The target was dynein light chain from Emiliania huxleyi: MDDDEGVAFEGETIKPLVERIVQKEIAPDYLWNAKSSDLQSVVIENILKELAAENENAAREGKRPFKFVVLCELQQNVGAGLANACTCHWDSSTDGHCVFKYETEHVQALVTVYGVQN

The starting nanobody, numbered sequentially along its chain: EVQLQASGGGLVQPGGSLRLSCAASGIISDSFAMSWYRQAPGKQREVVATIITADLTNYQDSVEGRFTISRDMAKNTVYLQMNSLKPEDTAVYFCNALNRDNLGRRYWGQGTQVTVSS

Here is the predicted structure of the unmutated complex.
């Protein structure tokens, strides 16, 4: 019979968590500047904190934890083009990612969470 | 309902200092982003400084290093310390509150005039 259904990356669970944190932390009035790294760090750290909680929940259900990578790209919203691509050599049956794009008058943010099964 | 009262404007010589205050009536929680805007005659209103937390602040490049936004949660008040004032800082200054947990509703204070001239 089927295994524990929680072993694959659950993008539908992770994406709302990312959306909430990004929308709360990247205020609409926040201007892009060369010192935006503090904002990126807050976003990444808060996401990683929630992902750690998800791993603890998974462990209580007997599921294997994920290793996570969080990427936060922040650019000025001035109409410049950006092309970004990623491909992964991994186990597609368990590993995955989700992407959330957020835009204000001043900045564009692209936040990606990669999850790799231990 | 939140109402904001800005004060502390005035006439000052170049190189001088002023401290603007924005007192809020009603509860301003830590989920509020607080900002100062300014509008010079014939120009569009522009964001000058934003505070999300004591450690997450953001400034327009032209005021960075000279202006400091801060917040006293106990007094429900936001401040803008303006040092090394220049004639180009002359404008009407407005404070703004945005509750990011409640669908982004904004509250504006009345403006206070800052004039920097010899």
């Amino acid at each position: 019979m089927d295994d524990d259904e929680g072993v694959a990356f659950e993008g539908e669970t992770i994406k709302p968590l990312v959306e909430r944190i990004v929308q709360k932390e990247i205020a609409p009035d926040y201007l892009w500047n060369a010192k935006s790294s503090d904002l990126q760090s807050v976003v990444i750290e808060n996401i990683l904190k929630e992902l750690a909680a998800e791993n603890e929940n998974a462990a209580r259900e007997g599921k294997r934890p994920f290793k996570f990578v969080v990427l936060c790209e922040l650019q000025q919203n001035v109409g410049a083009g950006l092309a970004n691509a990623c491909t992964c050599h991994w186990d597609s049956s368990t590993d995955g990612h989700c992407v959330f794009k957020y835009e204000t008058e001043h900045v564009q943010a692209l936040v990606t969470v990669y999850g790799v099964q231990n | 309902e939140v109402q904001l009262q800005a004060s502390g404007g005035g006439l000052v010589q170049p190189g001088g200092s002023l401290r603007l205050s924005c007192a809020a009536s009603g509860i301003i929680s830590d989920s509020f982003a607080m900002s100062w805007y300014r509008q010079a005659p014939g120009k569009q209103r522009e964001v000058v400084a934003t505070i999300i937390t004591a450690d997450l602040t953001n400034y327009q490049d032209s005021v960075e290093g000279r202006f400091t936004i801060s917040r006293d949660m106990a007094k429900n008040t936001v401040y803008l310390q303006m040092n090394s004032l220049k004639p180009e800082d002359t404008a009407v200054y407005f404070c703004n509150a945005l509750n990011r947990d409640n669908l982004g509703r904004r509250y504006w204070g009345q403006g206070t005039q800052v004039t920097v001239s010899s």

Everything said here about structure and binding came from computational prediction, not measurement.

## Round 1

Binder alanine 33 was changed to isoleucine and leucine 98 to asparagine. Ala33 in CDR1 had grazed target Ala27, and Leu98 in CDR3 had rested on target Pro28. The predicted interface became far weaker than that of the parent, the starting design. No reliable pose emerged; a polar amide probably suited the proline ring poorly, though added bulk at 33 could also have mattered.

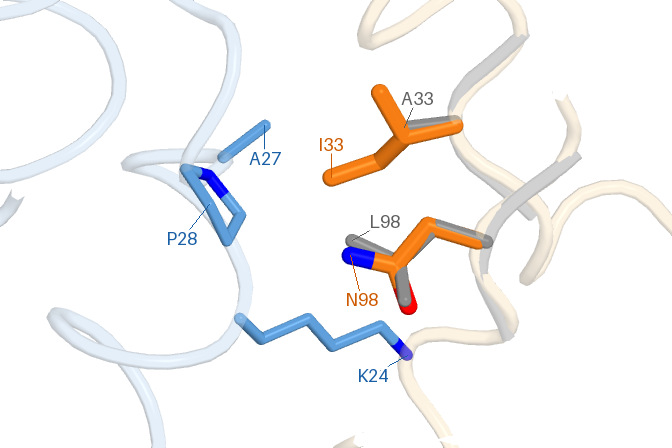
Asn98 and Ile33 overlaid on the parent's pose near target Lys24, Ala27 and Pro28, with old side chains gray, new ones orange and target residues blue. In every panel, a dashed line is a polar contact in that particular model; the text follows the consensus of the predictions, so the two can differ.

## Round 2

Serine 35 became lysine and leucine 56 became tryptophan. Ser35 had hydrogen-bonded to the target's loop residue Asp29, while Leu56 in CDR2 had packed against helical Asp38 and Leu39. Predicted recognition was much poorer than in the parent. The variant could not be placed confidently, and either larger side chain may have crowded its site.

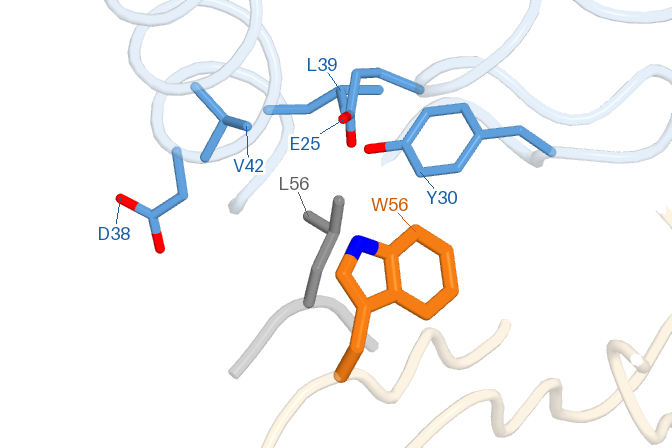
Leucine 56 to tryptophan, with target Tyr30, Asp38, Leu39 and Val42.

## Round 3

Tyrosine 59 became arginine and arginine 100 became methionine. Tyr59 had only brushed target Leu31 and Asn33; Arg100 in CDR3 had lain against target Lys24 and hydrogen-bonded to its backbone. The modelled grip loosened sharply, leaving no dependable pose. Methionine lacks arginine's side-chain hydrogen-bond donors, a plausible but unisolated cause.

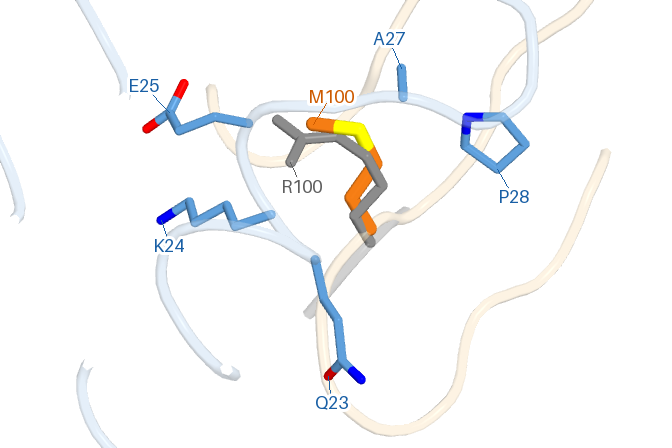
Arginine 100 to methionine, overlaid on the parent's pose near target Gln23, Lys24 and Pro28.

## Round 4

Serine 35 became alanine and leucine 98 became proline, replacing the partners of target Asp29 and Pro28. Compared with the parent, the variant showed a large loss of predicted affinity. Its placement was uncertain. Alanine removed a hydrogen-bonding hydroxyl, and proline may have distorted the base of CDR3.

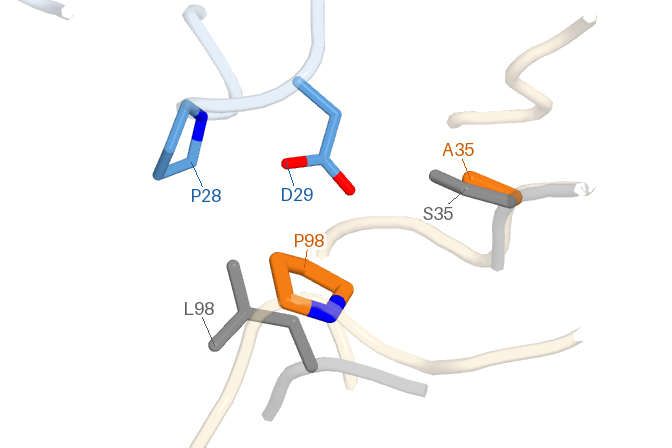
Pro98 and Ala35 overlaid on the parent's pose beside target Pro28 and Asp29.

## Round 5

Serine 35 to alanine was next paired with isoleucine 52 to alanine. Ile52 in CDR2 had packed on target Ala27. The predicted interface became weaker, again without a trustworthy pose. The drop was smaller than in round 4, suggesting that, alongside Ala35, trimming position 52 cost less than proline at 98.

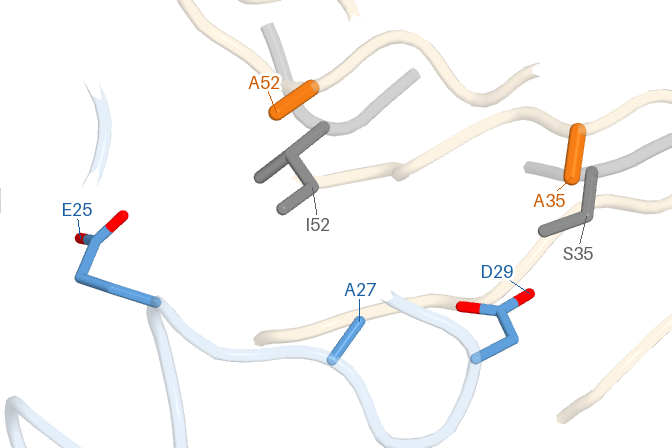
Ala52 and Ala35 with target Glu25, Ala27 and Asp29.

## Round 6

Tyrosine 59, at the edge of the interface, became threonine, and aspartate 101 became tyrosine. Asp101 had formed a salt bridge with target Lys24. Computed recognition fell far below the parent's. No pose was convincing, and losing the charge that complemented the lysine was a likely contributor.

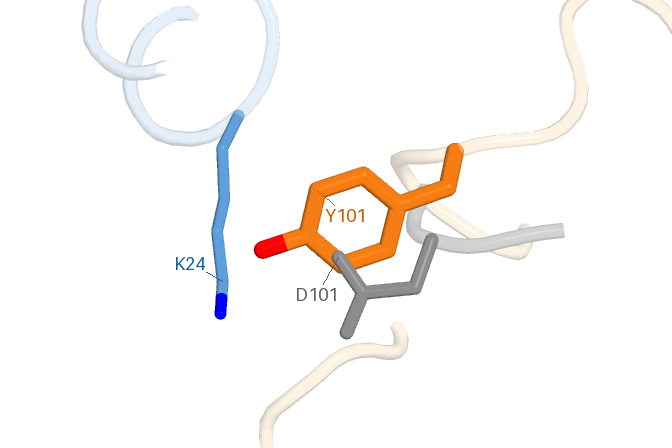
Aspartate 101 to tyrosine, overlaid on the parent's pose beside target Lys24.

## Round 7

Threonine 50 became glycine and arginine 106 became lysine. Both had faced target Asp29, Thr50 touching lightly and Arg106 forming a salt bridge. The predicted grip loosened greatly, and the pose was unresolved. Lysine kept the charge but perhaps lacked arginine's reach and paired hydrogen bonds; glycine may also have destabilized CDR2.

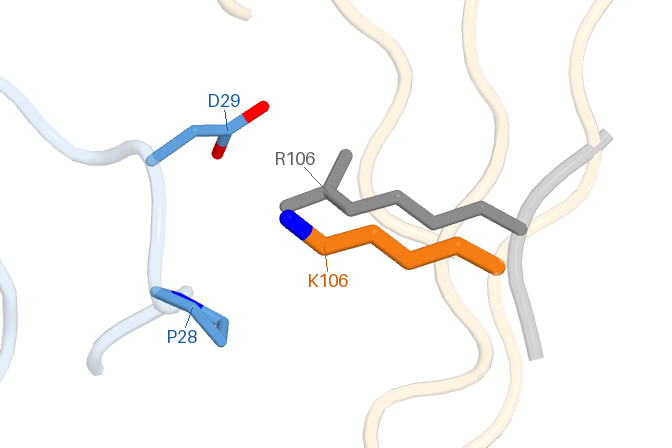
Arginine 106 to lysine, with target Pro28 and Asp29.

## Round 8

Arginine 100 became aspartate and aspartate 101 became tyrosine, replacing both CDR3 residues that had engaged target Lys24. Predicted affinity dropped steeply against the parent, with no credible pose. Moving the negative charge one position along apparently did not substitute for the original pair.

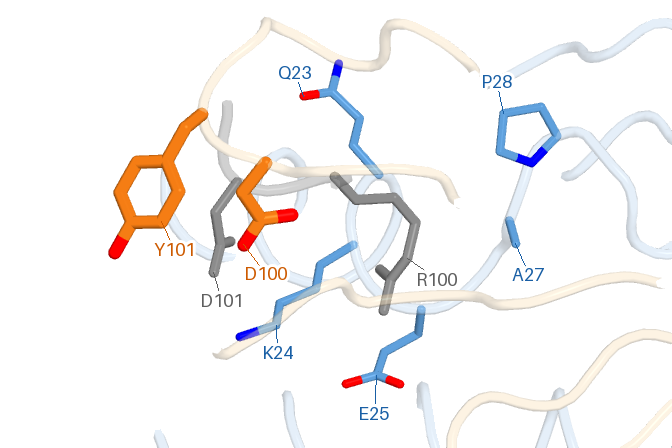
Asp100 and Tyr101 overlaid on the parent's pose near target Gln23, Lys24 and Glu25.

## Round 9

Serine 35, the hydrogen-bond partner of target Asp29, became histidine, and aspartate 101, paired with target Lys24, became glutamine. The modelled interface became much weaker and could not be located reliably. Both replacements could still hydrogen-bond, so serine's small size or aspartate's charge may have mattered more than polarity alone.

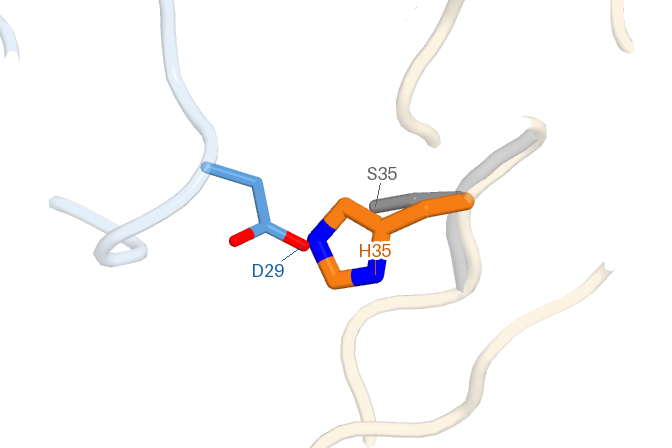
Serine 35 to histidine, overlaid on the parent's pose beside target Asp29.

## Round 10

Asparagine 58 became serine and arginine 100 became tryptophan. Asn58 in CDR2 had packed on target Tyr30 and Leu31 and hydrogen-bonded to the Leu31 backbone; Arg100 had held Lys24. Predicted recognition was far poorer than in the parent, with no settled pose. A rigid ring may have been unable to follow arginine's path. The starting design remained the parent.

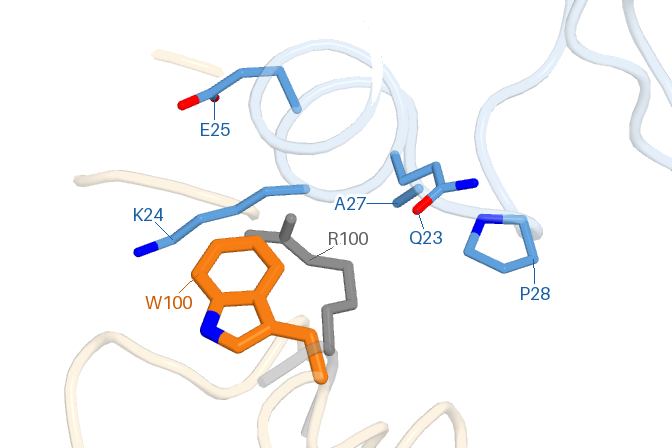
Arginine 100 to tryptophan, overlaid on the parent's pose near target Gln23, Lys24 and Pro28.

## Round 11

Isoleucine 52, which had lain on target Ala27, became asparagine, and tyrosine 59, with its faint contacts to Leu31 and Asn33, became serine. The predicted grip tightened, and this variant became the parent.

Asn52 hydrogen-bonded to both the side chain and backbone of target Glu25, while Ser59 just brushed Leu31. Binder Thr53 also gained a hydrogen bond to Glu25, and Ser35 and Thr50 packed against Asp29. The new polar contacts may have helped, although the two changes could not be separated.

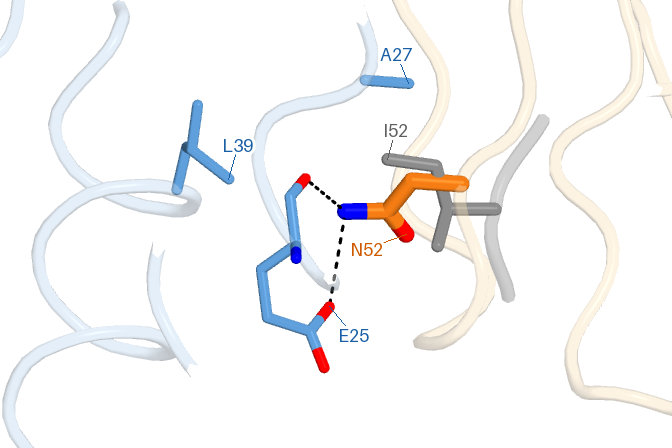
Isoleucine 52 to asparagine, with target Glu25, Ala27 and Leu39.

## Round 12

Asparagine 52 became leucine and asparagine 58 became serine. Asn52 had bonded to target Glu25; Asn58 had contacted Tyr30, Leu31 and Asn33. Compared with the parent, the variant showed a large gain in predicted affinity, and both changes were carried forward.

Leu52 lightly touched Glu25, Ala27, Tyr30 and Leu39. Ser58 kept the Tyr30 and Leu31 packing and the backbone hydrogen bond. Elsewhere, binder Thr50 bonded to the Asp29 backbone, Arg100 formed a salt bridge with Glu25, and Asp101 packed on Lys24. The hydrogen bonds from Thr53 to Glu25 and from Arg100 to the Gln23 backbone disappeared.

The pair may have let CDR2 sit more closely on the target loop. Serine's acceptance here also pointed to Trp100 as the likelier problem in round 10.

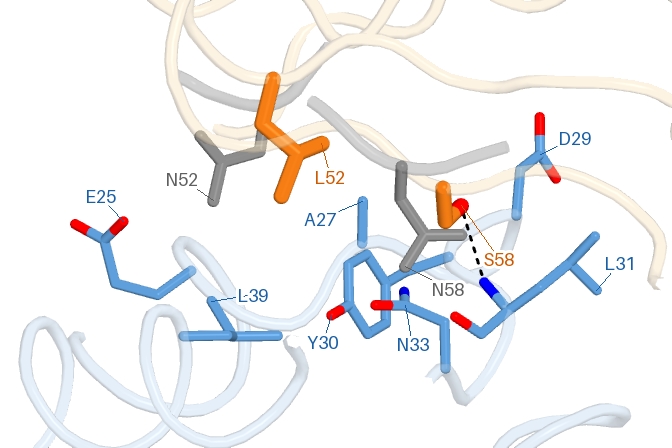
Ser58 and Leu52 with target Glu25, Ala27, Tyr30, Leu31 and Leu39.

## Round 13

Leucine 56 became proline and arginine 106 became lysine. Leu56 had covered target Asp38, Leu39 and Val42, and Arg106 had paired with Asp29. The predicted interface became far weaker, with no reliable pose. Proline could have bent CDR2 away from the helix. Lys106 had now featured in two steep declines, though never alone.

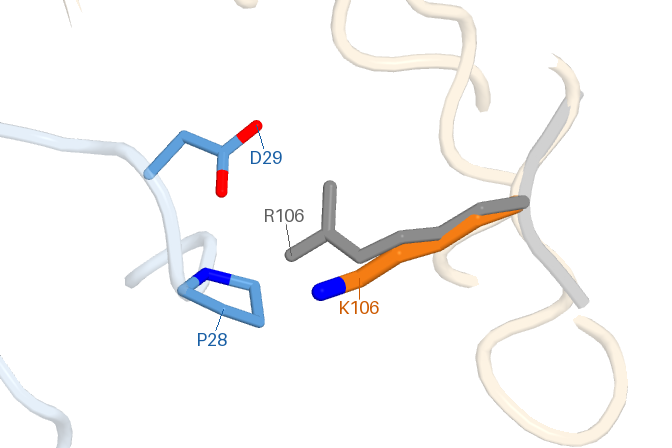
Arginine 106 to lysine, overlaid on the parent's pose near target Pro28 and Asp29.

## Round 14

Serine 29 in the binder's CDR1 became phenylalanine, and aspartate 55 in CDR2 became glycine. Neither had made steady contact with the target. Predicted recognition improved over the parent, and both changes were kept.

The new residues made no steady contact either, but binder Leu52 now packed on target Ala27, Tyr30 and Leu39, while Arg100 lost its salt bridge with Glu25. The effect was presumably indirect, perhaps through loop shape; the contacts did not establish its cause.

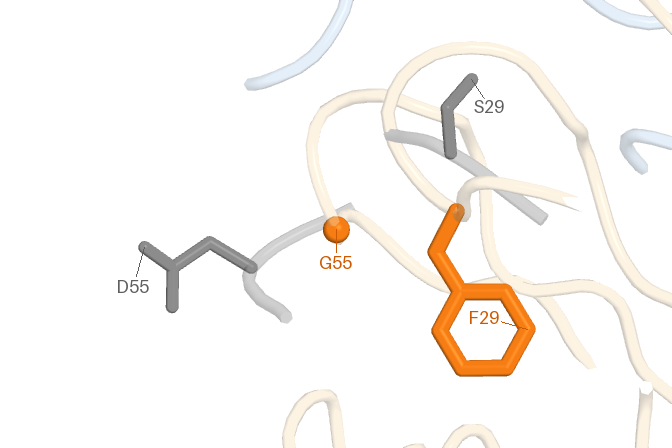
Aspartate 55 to glycine and serine 29 to phenylalanine, with the old binder overlaid on the new pose and no target residue close enough to show.

## Round 15

Serine 58 became tyrosine and arginine 100 became valine. Ser58 had engaged target Tyr30 and Leu31. Arg100 had lain across Lys24, Ala27 and Pro28, hydrogen-bonding to the Gln23 backbone and to Tyr102 on a target strand. The computed grip loosened severely, and no firm pose remained. Valine was probably too short and nonpolar for that role, and tyrosine may have crowded the loop.

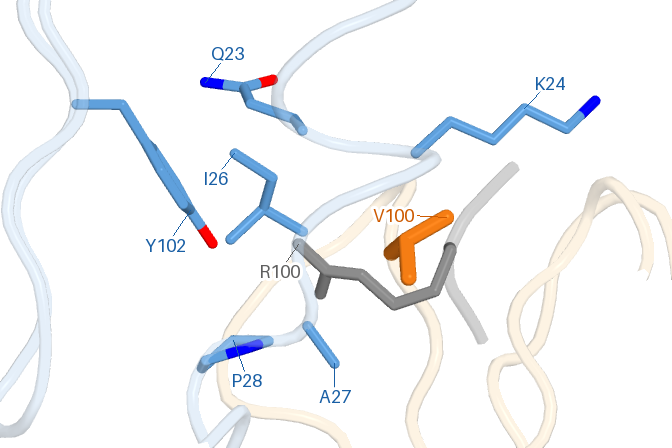
Arginine 100 to valine, with target Gln23, Lys24, Ala27, Pro28 and Tyr102.

## Round 16

Leucines 52 and 56 both became isoleucine. Leu52 had packed on target Ala27, Tyr30 and Leu39, and Leu56 on Asp38, Leu39 and Val42. The variant lost predicted affinity relative to the parent, which was retained. Ile56 kept the same partners, but Ile52 held only Tyr30, suggesting that branching nearer the backbone fitted position 52 less well.

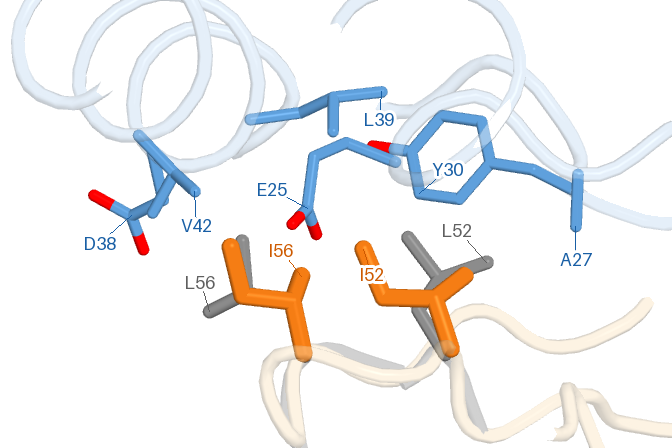
Ile56 and Ile52 with target Ala27, Tyr30, Asp38, Leu39 and Val42.

## The final design

The best design overall came from round 14: EVQLQASGGGLVQPGGSLRLSCAASGIIFDSFAMSWYRQAPGKQREVVATILTAGLTSSQDSVEGRFTISRDMAKNTVYLQMNSLKPEDTAVYFCNALNRDNLGRRYWGQGTQVTVSS

It carried Phe29, Leu52, Gly55, Ser58 and Ser59, had a confidently modelled interface, and was predicted to bind far better than the start.

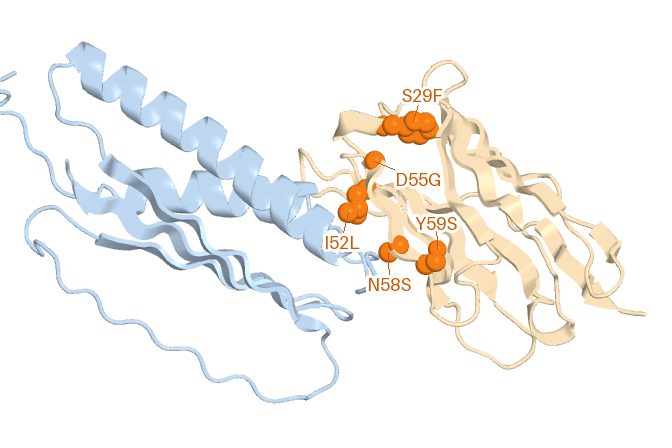
The final complex, with the target pale blue, the binder pale orange and side chains differing from the start as orange spheres.

## What the predictions favored

The predictions favored surrounding target Asp29 with binder hydroxyls, from Ser35, Tyr37 and Thr50, and with the charge of Arg106. Around target Lys24 they favored Arg100, with its long reach and hydrogen-bond donors, beside a negative Asp101. Binder Thr53 supplied a hydrogen bond to Glu25.

Packing came from leucines: 52 against target Ala27, Tyr30 and Leu39, 56 against the helix, 98 on Pro28 and 103 on Gln23. Target Leu31 was met by framework Val47 and a small polar residue at 58 that bonded to its backbone.

Every variant replacing binder Ser35, Leu56, Leu98, Arg100, Asp101 or Arg106 was predicted to bind worse. Because changes always came in pairs, these were cautions rather than proven requirements. The predictions argued against bulk at 35, 56 or 58, proline at 56 or 98, and giving up the CDR3 charges.